Mutations in an antibody Fv modelled against a Rieske domain protein

The target is a Rieske 2Fe-2S domain-containing protein from an unclassified Actinomyces.

Target sequence: MSFQVACEADLEPGNARAVTLNNSEGAELTIAVIRDTEGDWYAIDDTCPHGEVSLAEGDIGAACVECWAHSAEFDLRTGEETLPATSPVKTYPVKLVDQSVLVDLDN

Starting Fv, with heavy (HC) and light (LC) chains each numbered sequentially: VH: QVQLQQSGAELVRPGTSVKVSCKASGYSLDEYAIQWIKQRPGQGLEWIGVIIPELGYIDYNANFKGKATLTADKSSSIVYMQLSSLTSDDSAVYFCARNKDKTGTELAYWGQGTTLTVSS VL: DVVMTQTPLSLPVSLGDQASISCSSSQSLLHSNGKTYLHWYLQKPGQSPKLLIYKVSNRYSGVPDRFSGSGSGTYFTLKISRVEAEDLGVYFCSQFSLLRATFGGGTKLEIK

Co-folded model of the target and the binder:
């Protein structure tokens, strides 16, 4: 478990932000930090598995995000595409401390 | 009732190390960030760093990298700050502090302070 | 890193005076959620700092209403409408960003 600060916890529900972070091996990752319409926080890989499209720019619902270019919808808890394919996106543990969002890129 | 109780005053020689403790009570240590702050006599407050024991998160002011080391013993609810290679510039009062609630940034709870005197 | 600057460094007053202390930041403290995490502390001689005002203008529990905070962006003010003896000490402003704290240099409120 290796939490690092990703961004401020200043998103309104239904919004997202892409951030660039480095994992413990020094690899650069782009992470979508999402606050869903219910106010819950998630972190996933920002790149849609179906193409080079930012998921942080997608349509955000309750525990889900829809890719704007492909109409693919992902469960933010599991990363699984809801229908029909199994092209999942990686999810990362998230914690809120003070007004900061922390993510664990090594899990 | 949240309480942070710090270890007692230290009188030490230059070039040595010292370890200051901050014992938390009235809440679970692993839910919150603990901040450390330095205050030289008659001077302002200088942020040293932060530790969140549950998350294994530690960060430092650049001026204290290599000087301060933050650790925690979650089973005893104690956070430690070790200061190394002590010089007269390290003579100060050191505080531990905790935010008001889990999402607050305001430091509502402060330890009583630990006076460190580095004397040749 | 955010630099916090306080003025004045020393503010001599008579009891019953109004007092005003300024704090400025090297960059805007306004977050995209419309909130500003700028706080004020009072440290009396021989004591730990005590939280006074949080998020610019909110008085912490037990803080008298003669204390008020205001400001936005990069410039903030703490005012005391009628200074009492218990108000003497050093006032600090602070901000926190990404779990990192920065304090102003302090303003000593003292009897002239």
């Amino acid at each position: 478990m290796s939490f690092q600060v990703a961004c401020e916890a200043d998103l309104e529900p239904g919004n997202a932000r892409a951030v660039t972070l480095n994992n413990s091996e020094g690899a650069e990752l782009t992470i979508a930090v999402i606050r869903d319409t219910e106010g819950d926080w998630y972190a996933i890989d920002d790149t849609c598995p179906h193409g080079e499209v930012s998921l942080a720019e997608g349509d955000i619902g309750a525990a889900c995000v829809e890719c704007w270019a492909h109409s693919a919808e992902f469960d933010l808890r599991t990363g699984e595409e809801t229908l029909p394919a199994t092209s999942p996106v990686k999810t990362y543990p998230v914690k809120l401390v003070d007004q900061s969002v922390l993510v664990d890129l090594d899990n | 009732q949240v309480q942070l109780q710090q270890s007692g005053a230290e009188l030490v020689r230059p070039g040595t190390s010292v370890k200051v403790s901050c014992k938390a009570s009235g809440y679970s240590l692993d839910e919150y960030a603990i901040q450390w702050i330095k205050q030289r006599p008659g001077q302002g407050l200088e942020w040293i760093g932060v530790i969140i024991p549950e998350l294994g998160y530690i960060d430092y002011n650049a001026n204290f990298k290599g000087k301060a080391t933050l650790t925690a013993d979650k089973s005893s609810s104690i956070v430690y700050m070790q200061l190394s290679s002590l010089t007269s510039d390290d003579s100060a009062v050191y505080f531990c502090a905790r935010n008001k609630d889990k999402t607050g940034t305001e430091l509502a709870y402060w330890g009583q302070g630990t006076t460190l005197t580095v004397s040749s | 890193d955010v630099v916090m600057t306080q003025t004045p460094l020393s503010l001599p007053v008579s009891l019953g005076d109004q007092a005003s202390i300024s704090c400025s930041s090297s960059q805007s403290l306004l977050h995209s959620n419309g909130k500003t995490y700028l706080h004020w502390y009072l440290q009396k001689p021989g004591q730990s700092p005590k939280l006074l005002i949080y998020k610019v203008s909110n008085r912490y529990s037990g803080v008298p209403d003669r204390f008020s905070g205001s400001g936005s962006g990069t410039y903030f003010t703490l005012k005391i409408s009628r200074v009492e003896a218990e108000d003497l000490g050093v006032y600090f402003c602070s901000q926190f960003s990404l779990l990192r704290a920065t304090f102003g240099g302090g303003t000593k409120l003292e009897i002239k």

All structures and effects are computed predictions, and none has been confirmed by experiment.

Candidate 1 carries LC S32L in CDR-L1 and ranks higher than the starting Fv. The serine hydrogen-bonded to the side chain and backbone of target Asp10. Leucine packs against that residue and bonds to it through its own backbone, suggesting that added contact area outweighs the lost hydroxyl. This becomes the reference, the best design so far, on which subsequent mutations are made.

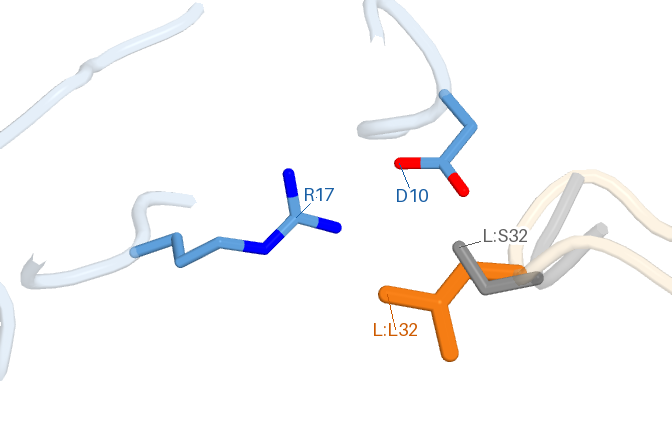
LC S32L beside target Asp10 and Arg17, with the old side chain gray, the new one orange and target residues blue. Dashes in these pictures mark polar contacts in a single prediction; a bond that most other predictions lack is treated as absent in the text.

Candidate 2, LC F96Y in CDR-L3, is predicted to boost binding and becomes the reference. Tyrosine keeps the ring's contact with target Asp98 and adds a hydrogen bond, probably suiting the carboxylate better than a purely nonpolar ring. HC Glu31 also gains a salt bridge to target Lys95, although LC Ser97 loses its bond to target Glu8.

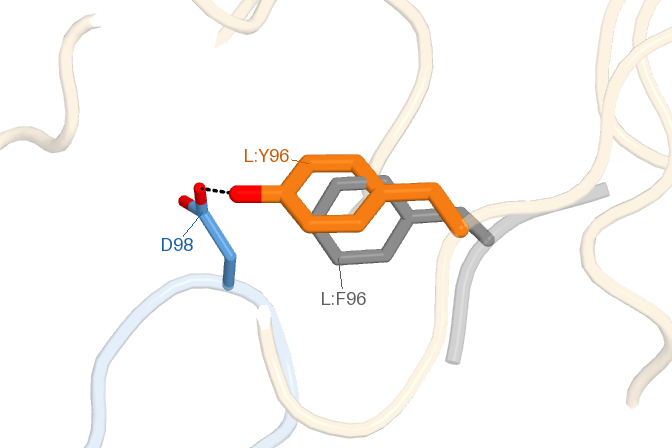
LC F96Y beside target Asp98.

Candidate 3 combines HC L55A, HC T105F, LC L32R and LC Y96R, and is strongly disfavored by the calculation. The pose shifts, and HC Ala55 meets target Gln4 and Leu102 instead of Phe3 and Lys95. HC Phe105 still touches target Gln99. LC Arg32 pairs with target Glu8 and Asp10 but approaches the like charge of Arg17, while LC Arg96 only grazes target Asp98. No single mutation can be blamed.

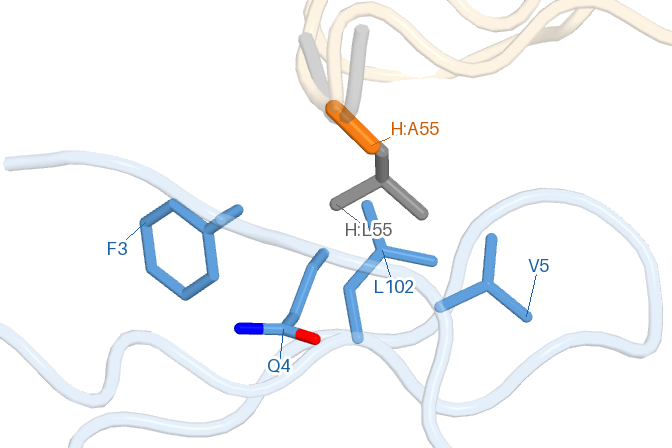
HC L55A with target Phe3, Gln4, Val5 and Leu102, the old binder overlaid on the new pose.

Candidate 4, HC Y57I with LC L32N, ranks much lower. In CDR-H2, tyrosine lay across target Gln4, Val5 and Leu102, whereas isoleucine reaches Phe3 and Leu102. LC Asn32 touches target Asp10 without the backbone hydrogen bond. Either change could account for the decline.

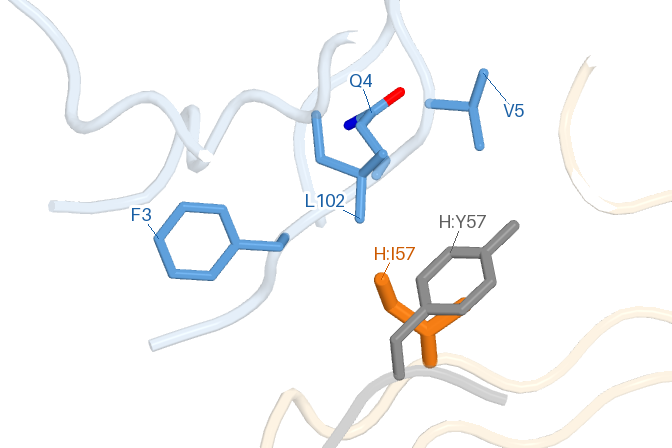
HC Y57I among target Phe3, Gln4, Val5 and Leu102.

Candidate 5 pairs HC N99K with LC L32S and is predicted to diminish binding sharply. The CDR-H3 lysine replaces a hydrogen bond to target Asp98 with a salt bridge. However, LC positions 32 and 33 lose their backbone bonds to target Asp10, and HC Glu31 leaves target Lys95. The new charge pair apparently cannot offset these losses.

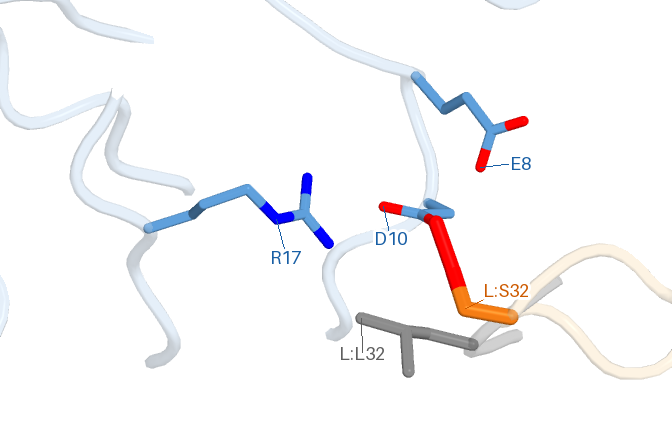
LC L32S near target Glu8, Asp10 and Arg17.

Candidate 6, HC Y57M with LC Y37I, is favored by the calculation and becomes the reference. Methionine trades the tyrosine's contacts for target Phe3, and LC Ile37 gives up the hydrogen bond and packing with target Gln99. These local losses do not explain the gain. It may come from new backbone bonds, linking HC Leu55, Lys102 and Thr103 to target Phe3, Asp98 and Gln99, respectively.

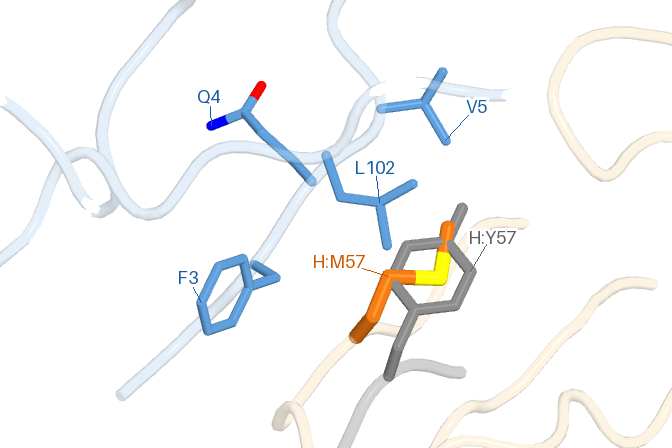
HC Y57M among target Phe3, Gln4, Val5 and Leu102.

Candidate 7, LC L99V, is predicted to be very harmful. The CDR-L3 leucine sat against target Val5, Val97, Asp98 and Leu102, a largely nonpolar patch. With valine, no reliable pose emerges, perhaps because the shorter, beta-branched side chain fits this surface poorly.

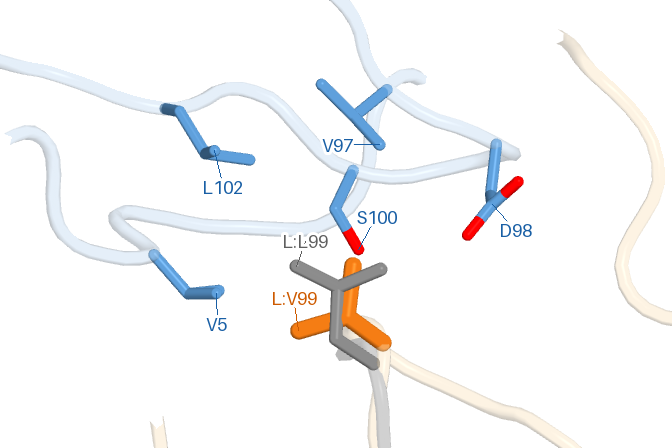
LC L99V with target Val5, Val97, Asp98, Ser100 and Leu102.

Candidate 8 makes HC E31D in CDR-H1 and ranks far below the reference. Glutamate formed a salt bridge with target Lys95; aspartate, one methylene shorter, appears unable to reach it. CDR-H3 also loses hydrogen bonds to target Asp98 and Gln99.

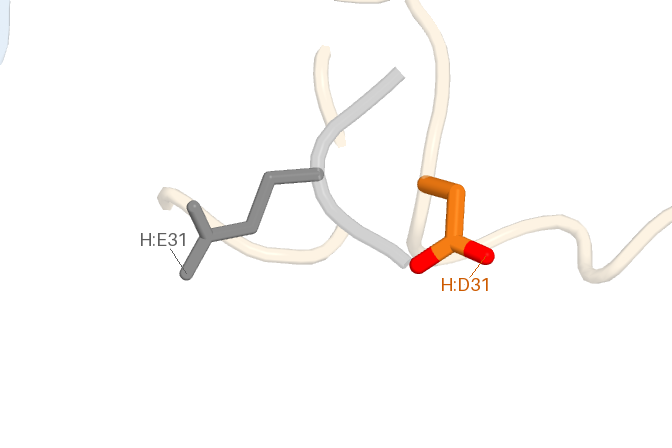
HC E31D, the old binder overlaid on the new pose, with no target residue close enough to draw.

For candidate 9, LC L99Y, predicted binding falls steeply. The placement of the Fv again becomes uncertain. Since both a smaller and a bulkier replacement fare badly, the patch around target Val5 and Leu102 seems to select leucine's size and shape.

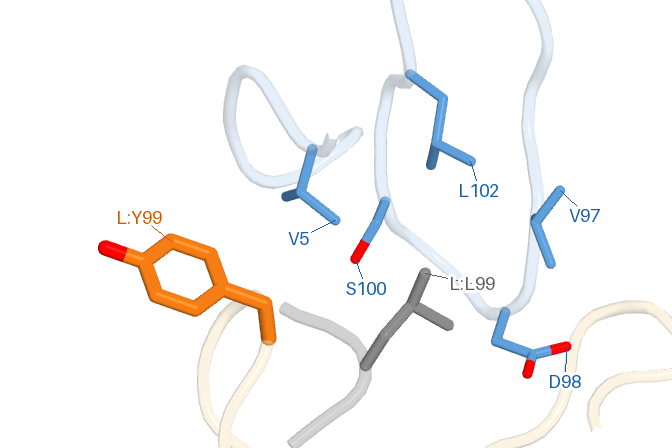
LC L99Y overlaid on the earlier pose, with target Val5, Val97, Asp98, Ser100 and Leu102.

Candidate 10 combines HC E31D, HC M57Y, LC H31L and LC Y96R, ranks higher and becomes the reference. HC Tyr57 again covers target Gln4, Val5 and Leu102. LC Leu31 exchanges histidine's hydrogen bond to target Glu8 for packing against Glu8 and Asp10. LC Arg96 forms a salt bridge with target Asp98 and bonds to its backbone, which the HC Ala33 backbone complements with another bond to Asp98. HC Asp31 lacks the bridge to target Lys95. The gain belongs to the set: HC E31D was disfavored alone, and LC Y96R scarcely engaged the target in candidate 3, so context appears to matter.

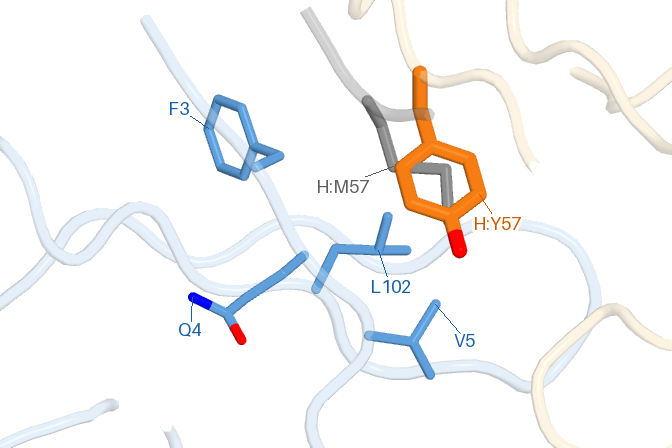
HC M57Y among target Phe3, Gln4, Val5 and Leu102.

Candidate 11, LC N33R, is heavily disfavored by the calculation. Asparagine rested against target Asp10 and shared a backbone-to-backbone hydrogen bond with it. Arginine instead touches target Glu12 without a salt bridge, and LC Leu32 loses contact with target Arg17. The long side chain probably disturbs the close fit of CDR-L1.

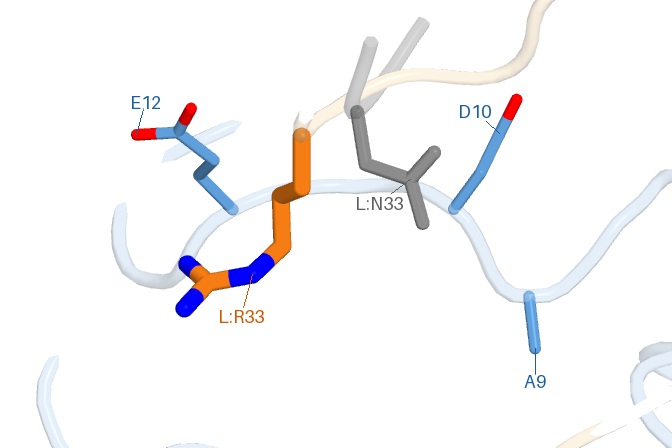
LC N33R near target Ala9, Asp10 and Glu12.

In candidate 12, HC Y57S and HC T105M are together predicted to weaken binding greatly. No dependable pose remains. HC Thr105 was only marginally engaged, so removing the ring from target Gln4, Val5 and Leu102 is the more plausible cause, though it is not isolated.

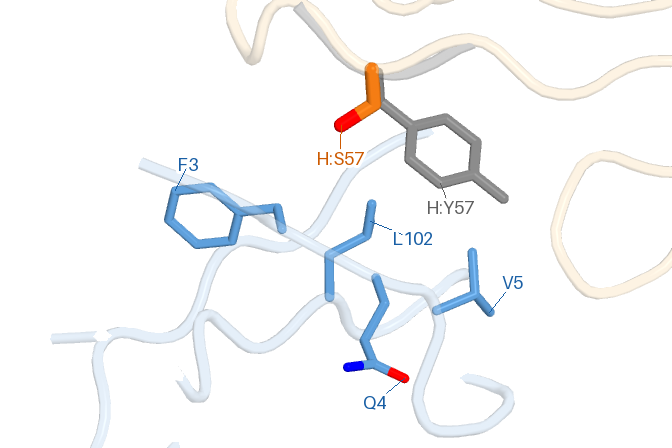
HC Y57S overlaid on the earlier pose, with target Phe3, Gln4, Val5 and Leu102.

Candidate 13 introduces HC Y32T, HC T103D, LC L98F and LC L99S, and ranks much lower. Its placement is unresolved. The HC residues were peripheral, but LC Leu98 covered target Val5, Cys7 and Glu8, and LC Leu99 met target Val5, Ser100 and Leu102. Disruption of this leucine pair is a likely contributor.

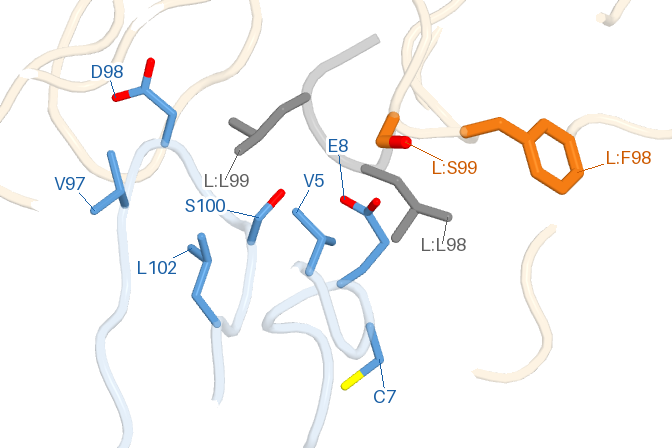
LC L99S and L98F overlaid on the earlier pose, with target Val5, Cys7, Glu8, Val97 and Leu102.

Candidate 14, HC I52K, is predicted to be severely harmful. The CDR-H2 isoleucine lay against target Val97 and Leu102, and lysine yields no credible complex. Burying a charge against these nonpolar side chains would presumably be costly.

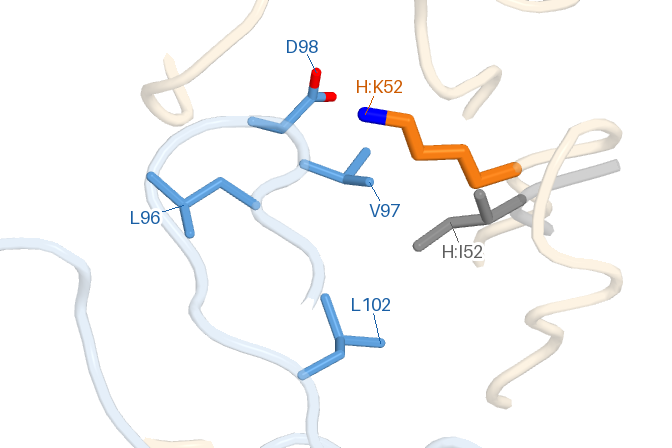
HC I52K overlaid on the earlier pose, with target Leu96, Val97, Asp98 and Leu102.

Candidate 15, HC A33R with LC L31K, ranks far lower. The new residues form salt bridges with target Asp98 and Glu8, respectively. Meanwhile HC Ile52 loses target Val97 and Leu102, and HC Tyr57 also leaves Leu102. The lost hydrophobic packing seems worth more than the added charge pairs.

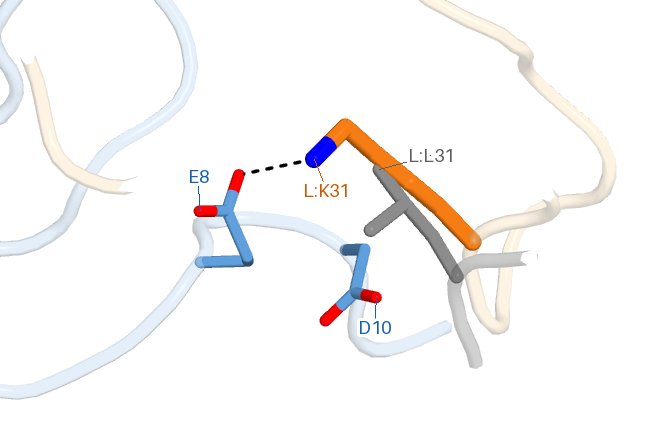
LC L31K beside target Glu8 and Asp10.

Candidate 16 carries HC K100L, LC L31R, LC L32S and LC R96F, and is disfavored by the calculation. HC position 100 makes no stable contact with either side chain. LC Arg31 pairs with target Glu8, and LC Ser32 hydrogen-bonds to target Asp10 and Arg17. LC Phe96 still touches target Asp98 but lacks arginine's salt bridge and hydrogen bond, and HC Ile52 leaves target Leu102. These losses may outweigh the polar gains.

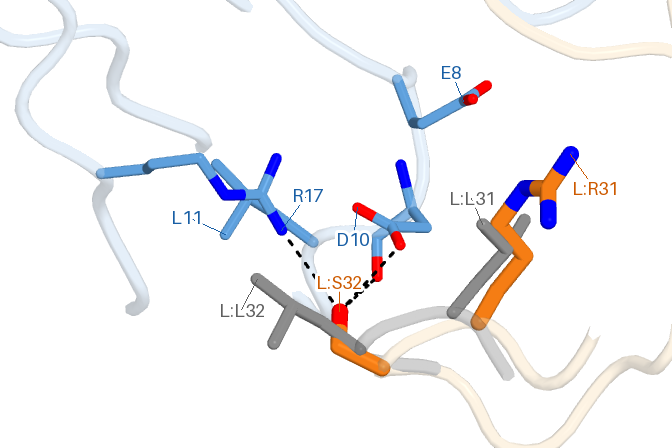
LC L32S and L31R with target Glu8, Asp10, Leu11 and Arg17.

Candidate 17, HC T103G with LC L31I, is predicted to diminish binding markedly. HC position 103 only brushes target Gln99 before and after. LC Ile31 retains target Asp10 but loses Glu8. Altered branching or a more flexible CDR-H3 could contribute, but the small contact changes do not fully explain the drop.

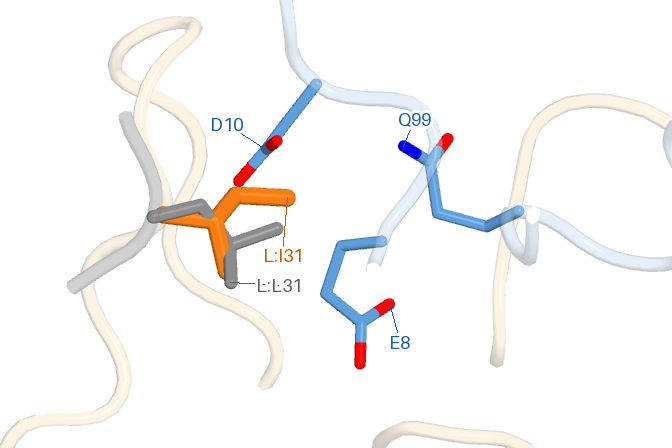
LC L31I near target Glu8, Asp10 and Gln99.

Candidate 10 is the best design overall, ranking far above the starting Fv with a confidently modelled interface. It carries HC E31D and LC H31L, S32L, Y37I and F96R, with HC position 57 returned to tyrosine.

Final Fv: VH: QVQLQQSGAELVRPGTSVKVSCKASGYSLDDYAIQWIKQRPGQGLEWIGVIIPELGYIDYNANFKGKATLTADKSSSIVYMQLSSLTSDDSAVYFCARNKDKTGTELAYWGQGTTLTVSS VL: DVVMTQTPLSLPVSLGDQASISCSSSQSLLLLNGKTILHWYLQKPGQSPKLLIYKVSNRYSGVPDRFSGSGSGTYFTLKISRVEAEDLGVYFCSQRSLLRATFGGGTKLEIK

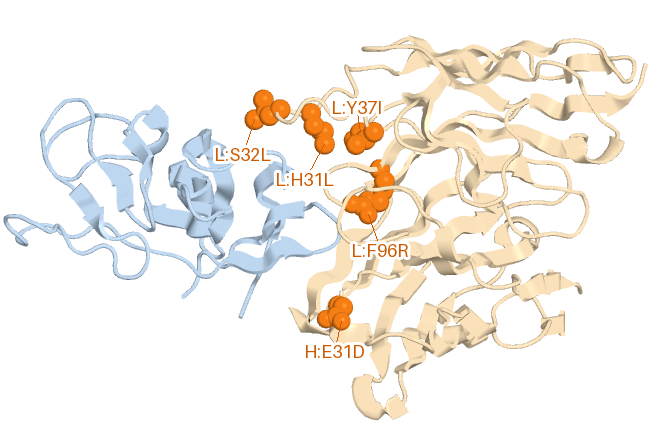
The final complex, with the target pale blue, the binder pale orange and side chains that differ from the start as orange spheres.

The predictions favor close nonpolar coverage of the target strands around Val5, Val97 and Leu102. This comes from LC Leu98 and Leu99, HC Ile52 and a large side chain at HC 57, tyrosine in the best design, with HC Leu55 extending to target Phe3 and Lys95. Target Asp98 suits a hydrogen-bond donor at LC 96, either tyrosine or, in a compatible setting, arginine. Around target Glu8 and Asp10, the best design uses leucines at LC 31 and 32 and retains LC Asn33, preserving backbone hydrogen bonds. The calculations argue against resizing LC Leu99, placing a charge at HC 52, or adding basic residues merely because the target surface is acidic, especially where new salt bridges come at the expense of packing or backbone bonds.